The target is the nucleoid-associated protein DOE51_18210: MKGMPGGMAQLMKQANQMQMRMKKAQEELAAKEYEASTGGGAVKVKVNGDHMMLSLTIDPEVLKAGDVEMLQDMILSATNEAVKTARDTSAKEMEKITGGMNIPGLF

The starting design is an 89-residue minibinder: SKFNFNFSPADRRMARAYLTKKAKLFKALIKYVEGQGADTPVEKRALRRFRKRRRLALAAIAVLDAGGSLEEVNDALDELWAPLSDDDD

Folding the sequences together gives this model.
């Protein structure tokens, strides 16, 4: 029927906007905070999307128990869980952004 | 309904530029997830999906470069943007 220079230009504009959204989302995801806990809240760890630890909270009663190995395990577990959540969230958010790229065929 | 139109040379060039951009975007997404670790089930699923979409974009470019009909190009584009199924099953 007709060529689509304007139509392809619009699709390219949308692709460029998507690139900008992906970059912005990566920056926002890096700043997000994720928290996990073990021992019913006795140990809480917070990380950001760059996987930096932001805080560690330990219930004094766990320290009173004097079980260093158990405390170490609780910290490792909470930290690993928080980091896994951060990584999975990043992958899911990028999938969502690409899901919005469903553009119908050229003609 | 389906119409078979001949792509103009300008239409082919613009379609190629668009598909090239898409392939680069999916390459960047692959690198981003690989940089995070790429070893959780969620990450592996995302990588599989991004890699599939990149391969489809490159296949559509190959159809264009081979002089493919409008219908062949549209079929490749429709597959590129079809909802992805869960390939774990």
């Amino acid at each position: 029927m007709k060529g689509m220079p304007g139509g392809m230009a619009q699709l390219m504009k949308q692709a460029n906007q998507m690139q900008m959204r992906m970059k912005k989302a990566q920056e926002e995801l890096a700043a997000k905070e994720y928290e996990a806990s073990t021992g019913g809240g006795a140990v809480k760890v917070k990380v950001n999307g760059d996987h930096m630890m932001l805080s560690l909270t330990i219930d004094p009663e766990v320290l009173k128990a004097g079980d260093v190995e158990m405390l170490q395990d609780m910290i490792l577990s909470a930290t690993n869980e928080a980091v896994k959540t951060a990584r999975d969230t990043s992958a899911k958010e990028m999938e969502k952004i690409t899901g919005g790229m469903n553009i119908p065929g050229l003609f | 309904s389906k119409f078979n139109f001949n792509f103009s040379p300008a239409d082919r060039r613009m379609a190629r530029a668009y598909l090239t951009k898409k392939a680069k975007l999916f390459k960047a997404l692959i690198k981003y997830v690989e940089g995070q670790g790429a070893d959780t089930p969620v990450e592996k699923r995302a990588l599989r999906r991004f890699r599939k979409r990149r391969r489809l974009a490159l296949a559509a470019i190959a159809v264009l470069d081979a002089g493919g009909s409008l219908e062949e190009v549209n079929d490749a584009l429709d597959e590129l943007w079809a909802p992805l199924s869960d390939d774990d099953d």

The site is largely helical, combining nonpolar target residues such as Met8, Leu11, Met22 and Met94 with the charged Arg87, Asp88 and Glu95. All structures and changes in binding are computed, and none is confirmed by measurement. Each trial makes one substitution in the parent, the best binder so far.

What does threonine do in place of Ser8, in the binder's opening loop?

Result: Predicted binding is unchanged, and the parent stays. Neither side chain makes steady contact with the target. A hydrogen bond appears between binder Asp78 and the backbone of target Gly105, without evident benefit.

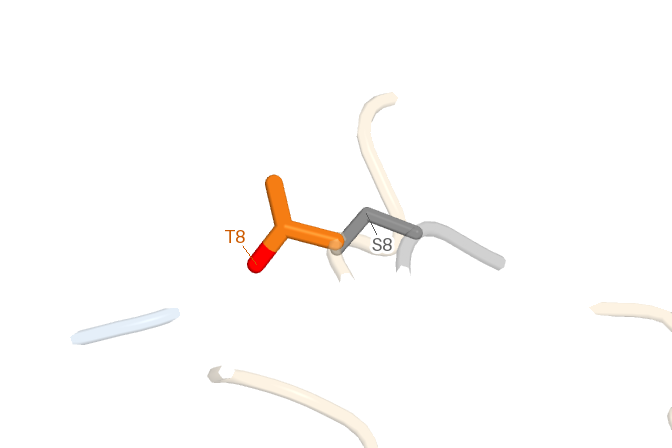
Threonine in place of Ser8, with the old side chain gray and the new one orange; target residues, blue in the close-ups, are too distant to appear here. The close-ups each come from a single predicted structure, whose polar contacts are dashed; the description keeps to bonds found in a majority of the models.

How does serine fare in place of Tyr32, on the first helix?

Result: Predicted binding is greatly reduced. The tyrosine lies against target Gln26, Ser90 and Met94, whereas the serine variant cannot be placed reliably on the target. Serine is probably too small to cover the same surface.

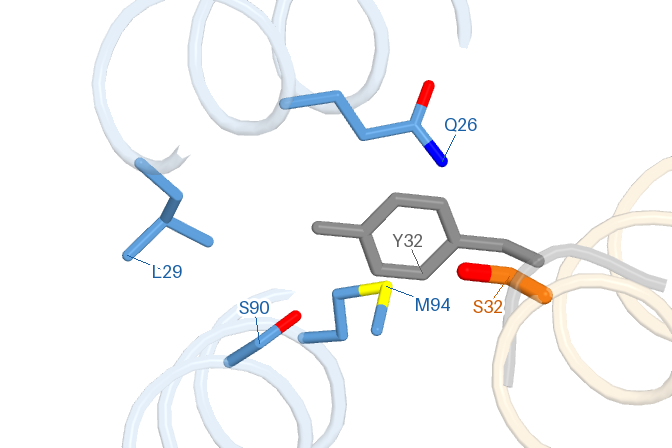
Serine in place of Tyr32, with target Gln26, Leu29, Ser90 and Met94.

What about methionine in place of Leu70, on the third helix?

Result: The score is about level, so leucine stays. Both side chains rest on target Phe107, and they appear to offer it much the same nonpolar contact.

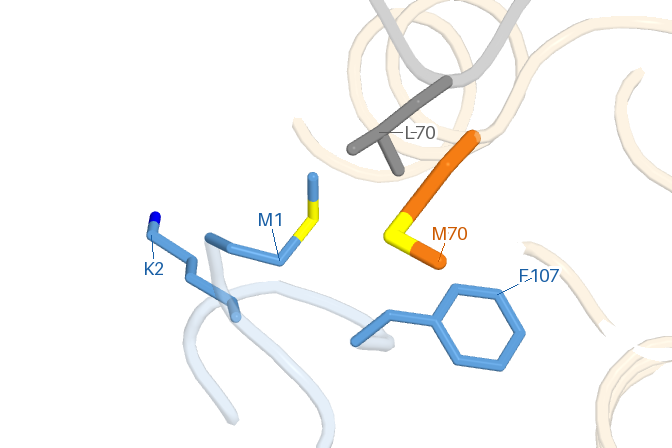
Methionine in place of Leu70, with target Met1, Lys2 and Phe107.

What follows from leucine in place of Tyr18, on the first helix?

Result: Predicted binding holds steady, and the parent is kept. Tyrosine touches target Leu11, Ala15 and Ile103, while leucine touches Leu11, Met12 and Leu106. Binder Leu25 also picks up target Met101, so one set of nonpolar contacts seems to compensate for another.

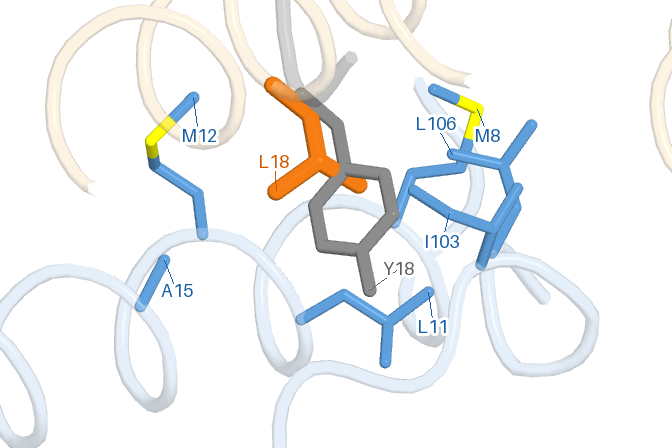
Leucine in place of Tyr18, with target Leu11, Met12, Ala15, Ile103 and Leu106.

On the second helix, what does tryptophan do in place of Phe50?

Result: The variant is far inferior by the score. Phenylalanine sits against target Met94, Glu95 and Thr98, but with tryptophan the model finds no dependable arrangement of the complex. The larger ring system may not fit that space.

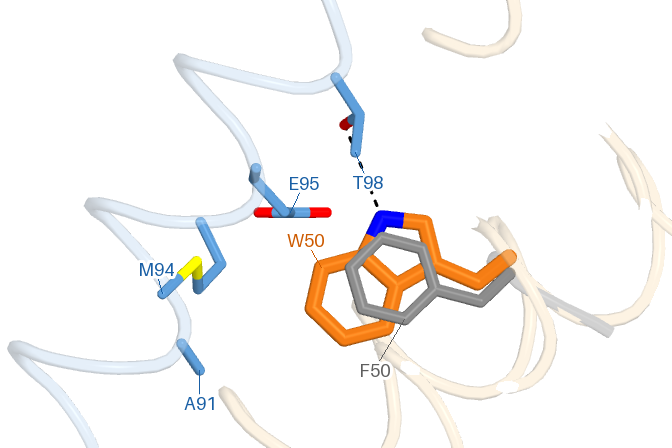
Tryptophan in place of Phe50, with target Ala91, Met94, Glu95 and Thr98.

What happens with isoleucine in place of Ala38, in the loop between the first two helices?

Result: Predicted binding falls sharply. Alanine only grazes target Arg87, and the variant's placement is uncertain. A bulky, branched side chain could disturb this loop, where binder Asp39 and Thr40 engage target Arg87 and Asp88.

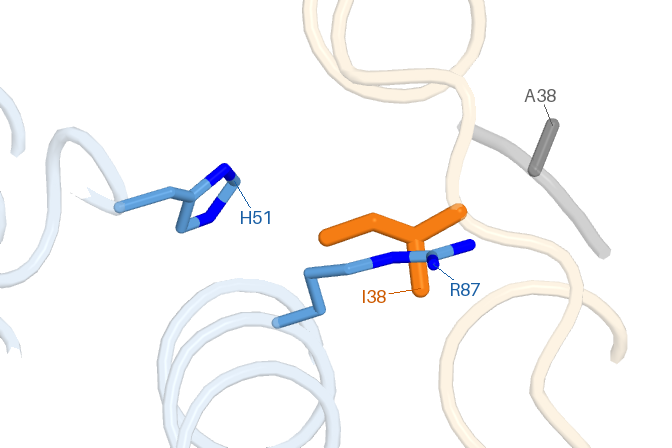
Isoleucine in place of Ala38, laid onto the parent's pose, with target His51 and Arg87.

And arginine in place of Asp11, early in the first helix?

Result: There is a large reduction in predicted binding. Aspartate has no steady target partner and the variant has no trustworthy pose, so contacts do not explain the loss. Another positive charge beside binder Arg12 and Arg13 might unsettle the helix.

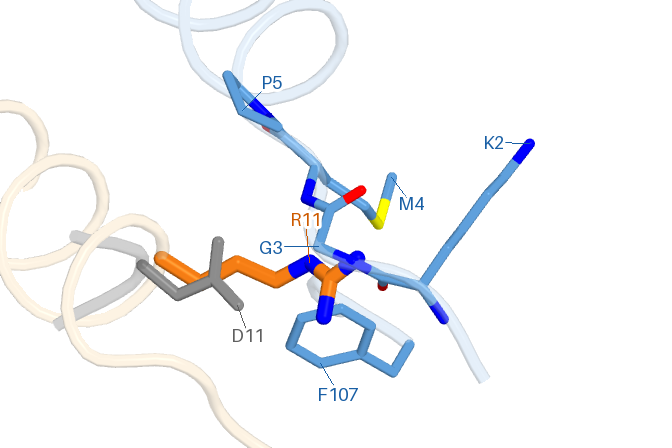
Arginine in place of Asp11, laid onto the parent's pose, with target Lys2, Met4, Pro5 and Phe107.

One helical turn along, how does arginine fare in place of Ala15?

Result: Predicted binding is reduced. Alanine just brushes target Met8 and Leu106, while arginine lies against Met8 and Phe107. Binder Phe26 loses target Met101, however, suggesting that the added bulk has a cost elsewhere.

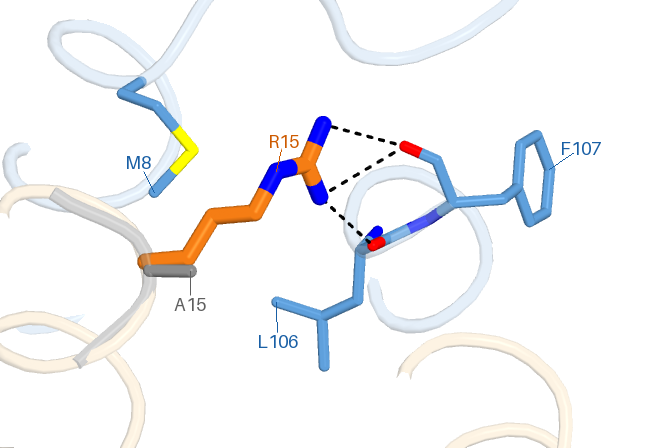
Arginine in place of binder Ala15, with target Met8, Leu106 and Phe107.

What does arginine do in place of Tyr32?

Result: This variant is inferior by the score. It cannot be positioned with confidence, so nothing clearly replaces the tyrosine's contacts with target Gln26, Ser90 and Met94. Taken with serine, this suggests that the spot prefers an aromatic ring and that length alone is not enough.

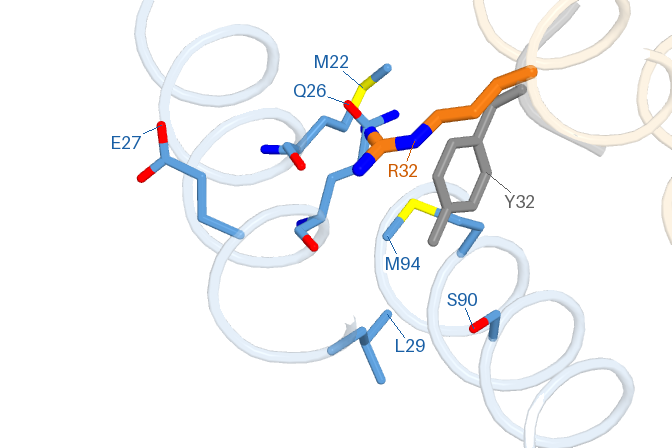
Arginine in place of Tyr32, laid onto the parent's pose, with target Met22, Gln26, Ser90 and Met94.

What comes of aspartate in place of Leu70?

Result: Predicted binding is improved, and this variant becomes the parent. Leucine's contact with target Phe107 disappears, and aspartate finds no steady partner. Binder Leu77 also leaves target Leu106, while binder Phe7 gains target Met8. Since methionine keeps the Phe107 contact and scores the same as leucine, loosening the target's tail may let the complex settle differently, though this is only an inference.

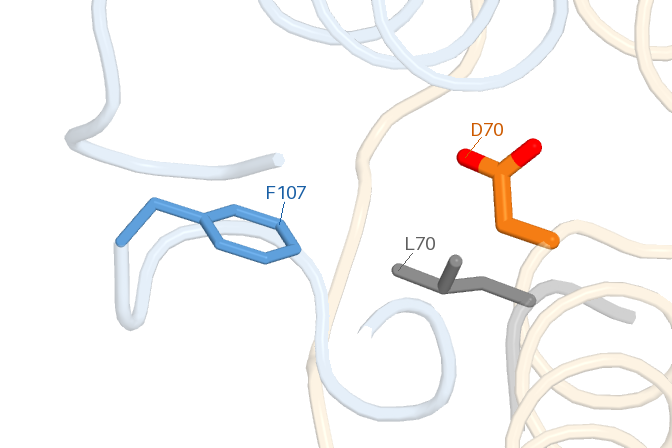
Aspartate in place of Leu70, with target Phe107.

How does phenylalanine fare in place of Met14, on the first helix?

Result: The substitution reduces predicted binding. In this parent, methionine reaches target Met8 and Met12. Phenylalanine keeps only Met8, and binder Phe7 loses its own contact with that residue. A flexible chain may follow this surface better than a rigid ring.

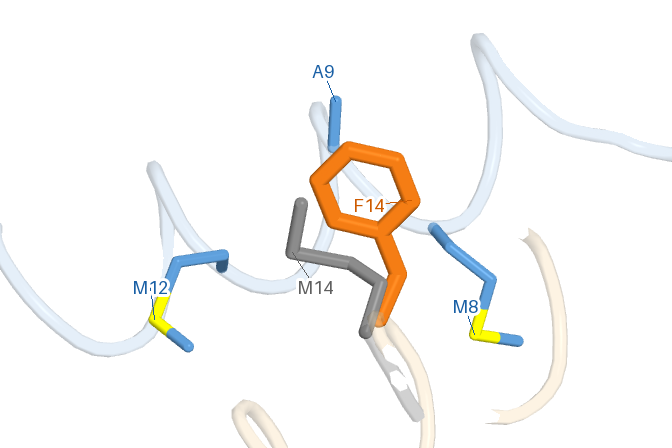
Phenylalanine in place of Met14, with target Met8, Ala9 and Met12.

What about methionine in place of Ala46, on the second helix?

Result: By the score, it is far inferior. Methionine keeps alanine's contact with target Glu95 and adds Ala91, but binder Arg49 loses its salt bridge to Glu95 and binder Phe50 comes off target Met94. Binder Gln36 trades packing on target His51 for a hydrogen bond. The longer side chain seems to wedge its neighbours away from their partners.

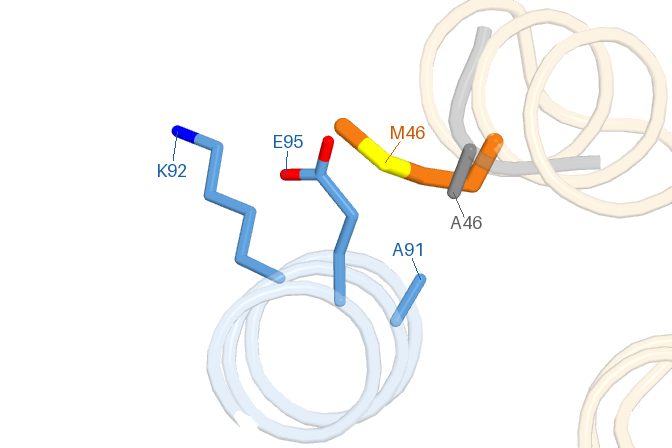
Methionine in place of Ala46, with target Ala91, Lys92 and Glu95.

What happens with glycine in place of Ala38?

Result: The variant is superior by the score, and Gly38 joins Asp70 in the parent. Like alanine, glycine hardly meets target Arg87, so contacts do not account for the gain. A loop that favors little bulk and a freer backbone would fit both this outcome and that of isoleucine.

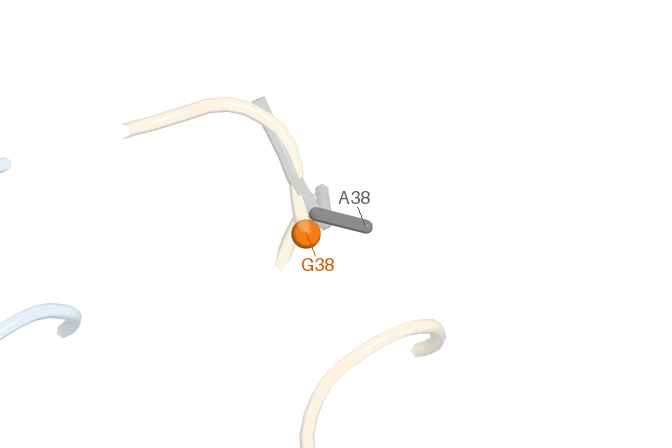
Glycine in place of Ala38, with no target residue near enough to be drawn.

On the first helix, what does isoleucine do in place of Lys22?

Result: Predicted binding improves, and Ile22 is carried forward. Lysine rests on target Ala15, which isoleucine only skims. Elsewhere, binder Phe5 gains target Gly7, and the binder's own Ala15 gains target Met8 as binder Phe7 loses it. The benefit may therefore come from a shift in the surrounding fit.

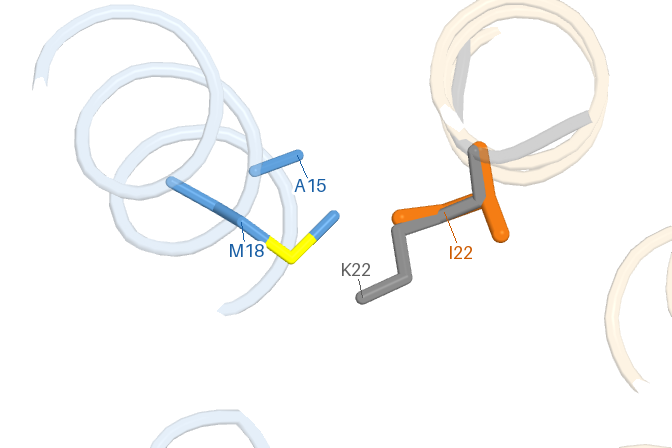
Isoleucine in place of Lys22, with target Ala15 and Met18.

How does isoleucine fare in place of Asp11?

Result: Predicted binding is unchanged, so aspartate stays. It lies at the fringe of target Pro5 and Met8, whereas isoleucine settles against Pro5. The negative charge appears dispensable, which points to arginine's own charge or length as its earlier problem.

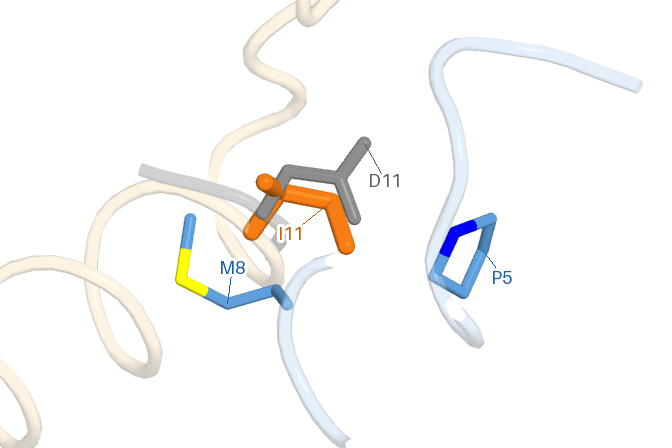
Isoleucine in place of Asp11, with target Pro5 and Met8.

What follows from leucine in place of Phe7, in the opening loop?

Result: The two score about alike, and the parent is retained. Both side chains make only glancing contact with target Met8, so little seems to depend on the ring.

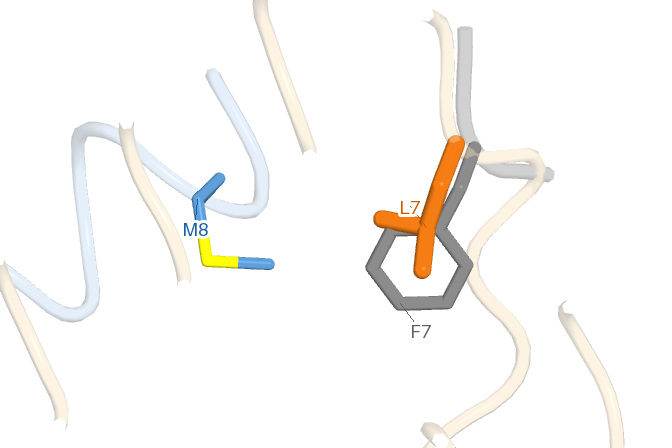
Leucine in place of Phe7, with target Met8.

The best design overall has aspartate in place of Leu70, glycine in place of Ala38 and isoleucine in place of Lys22. Its predicted binding is far superior to that of the start, and its interface is modelled with confidence.

Its sequence is: SKFNFNFSPADRRMARAYLTKIAKLFKALIKYVEGQGGDTPVEKRALRRFRKRRRLALAAIAVLDAGGSDEEVNDALDELWAPLSDDDD

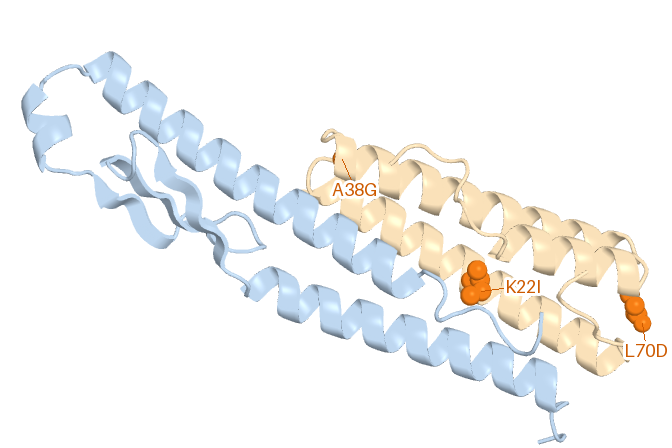
The whole final complex, with the target pale blue, the binder pale orange and the substitutions at 22, 38 and 70 as orange spheres.

What, then, does this target want from a binder? The predictions favor a largely nonpolar first-helix face, with binder Met14, Tyr18, Leu25 and Leu29 covering target Met8, Leu11, Met18 and Met22. Position 14 does better with methionine than phenylalanine, while position 18 also accepts leucine. Around target Met94, they favor aromatic rings of a particular size: tyrosine at binder position 32 and phenylalanine at 50.

Polar contacts complete the modelled interface, though no trial substitutes them directly. Binder Asp39 and Glu43 pair with target Arg87, and binder Arg45 and Arg49 with target Glu95. The binder's Lys21, Gln36 and Thr40 add hydrogen bonds.

At the binder's margins, the predictions prefer Ile22, Gly38 and Asp70, none of which makes firm contact itself. They argue against extra bulk at 38, 46 and 50, against arginine at 11 or 15, and against giving up the ring at 32.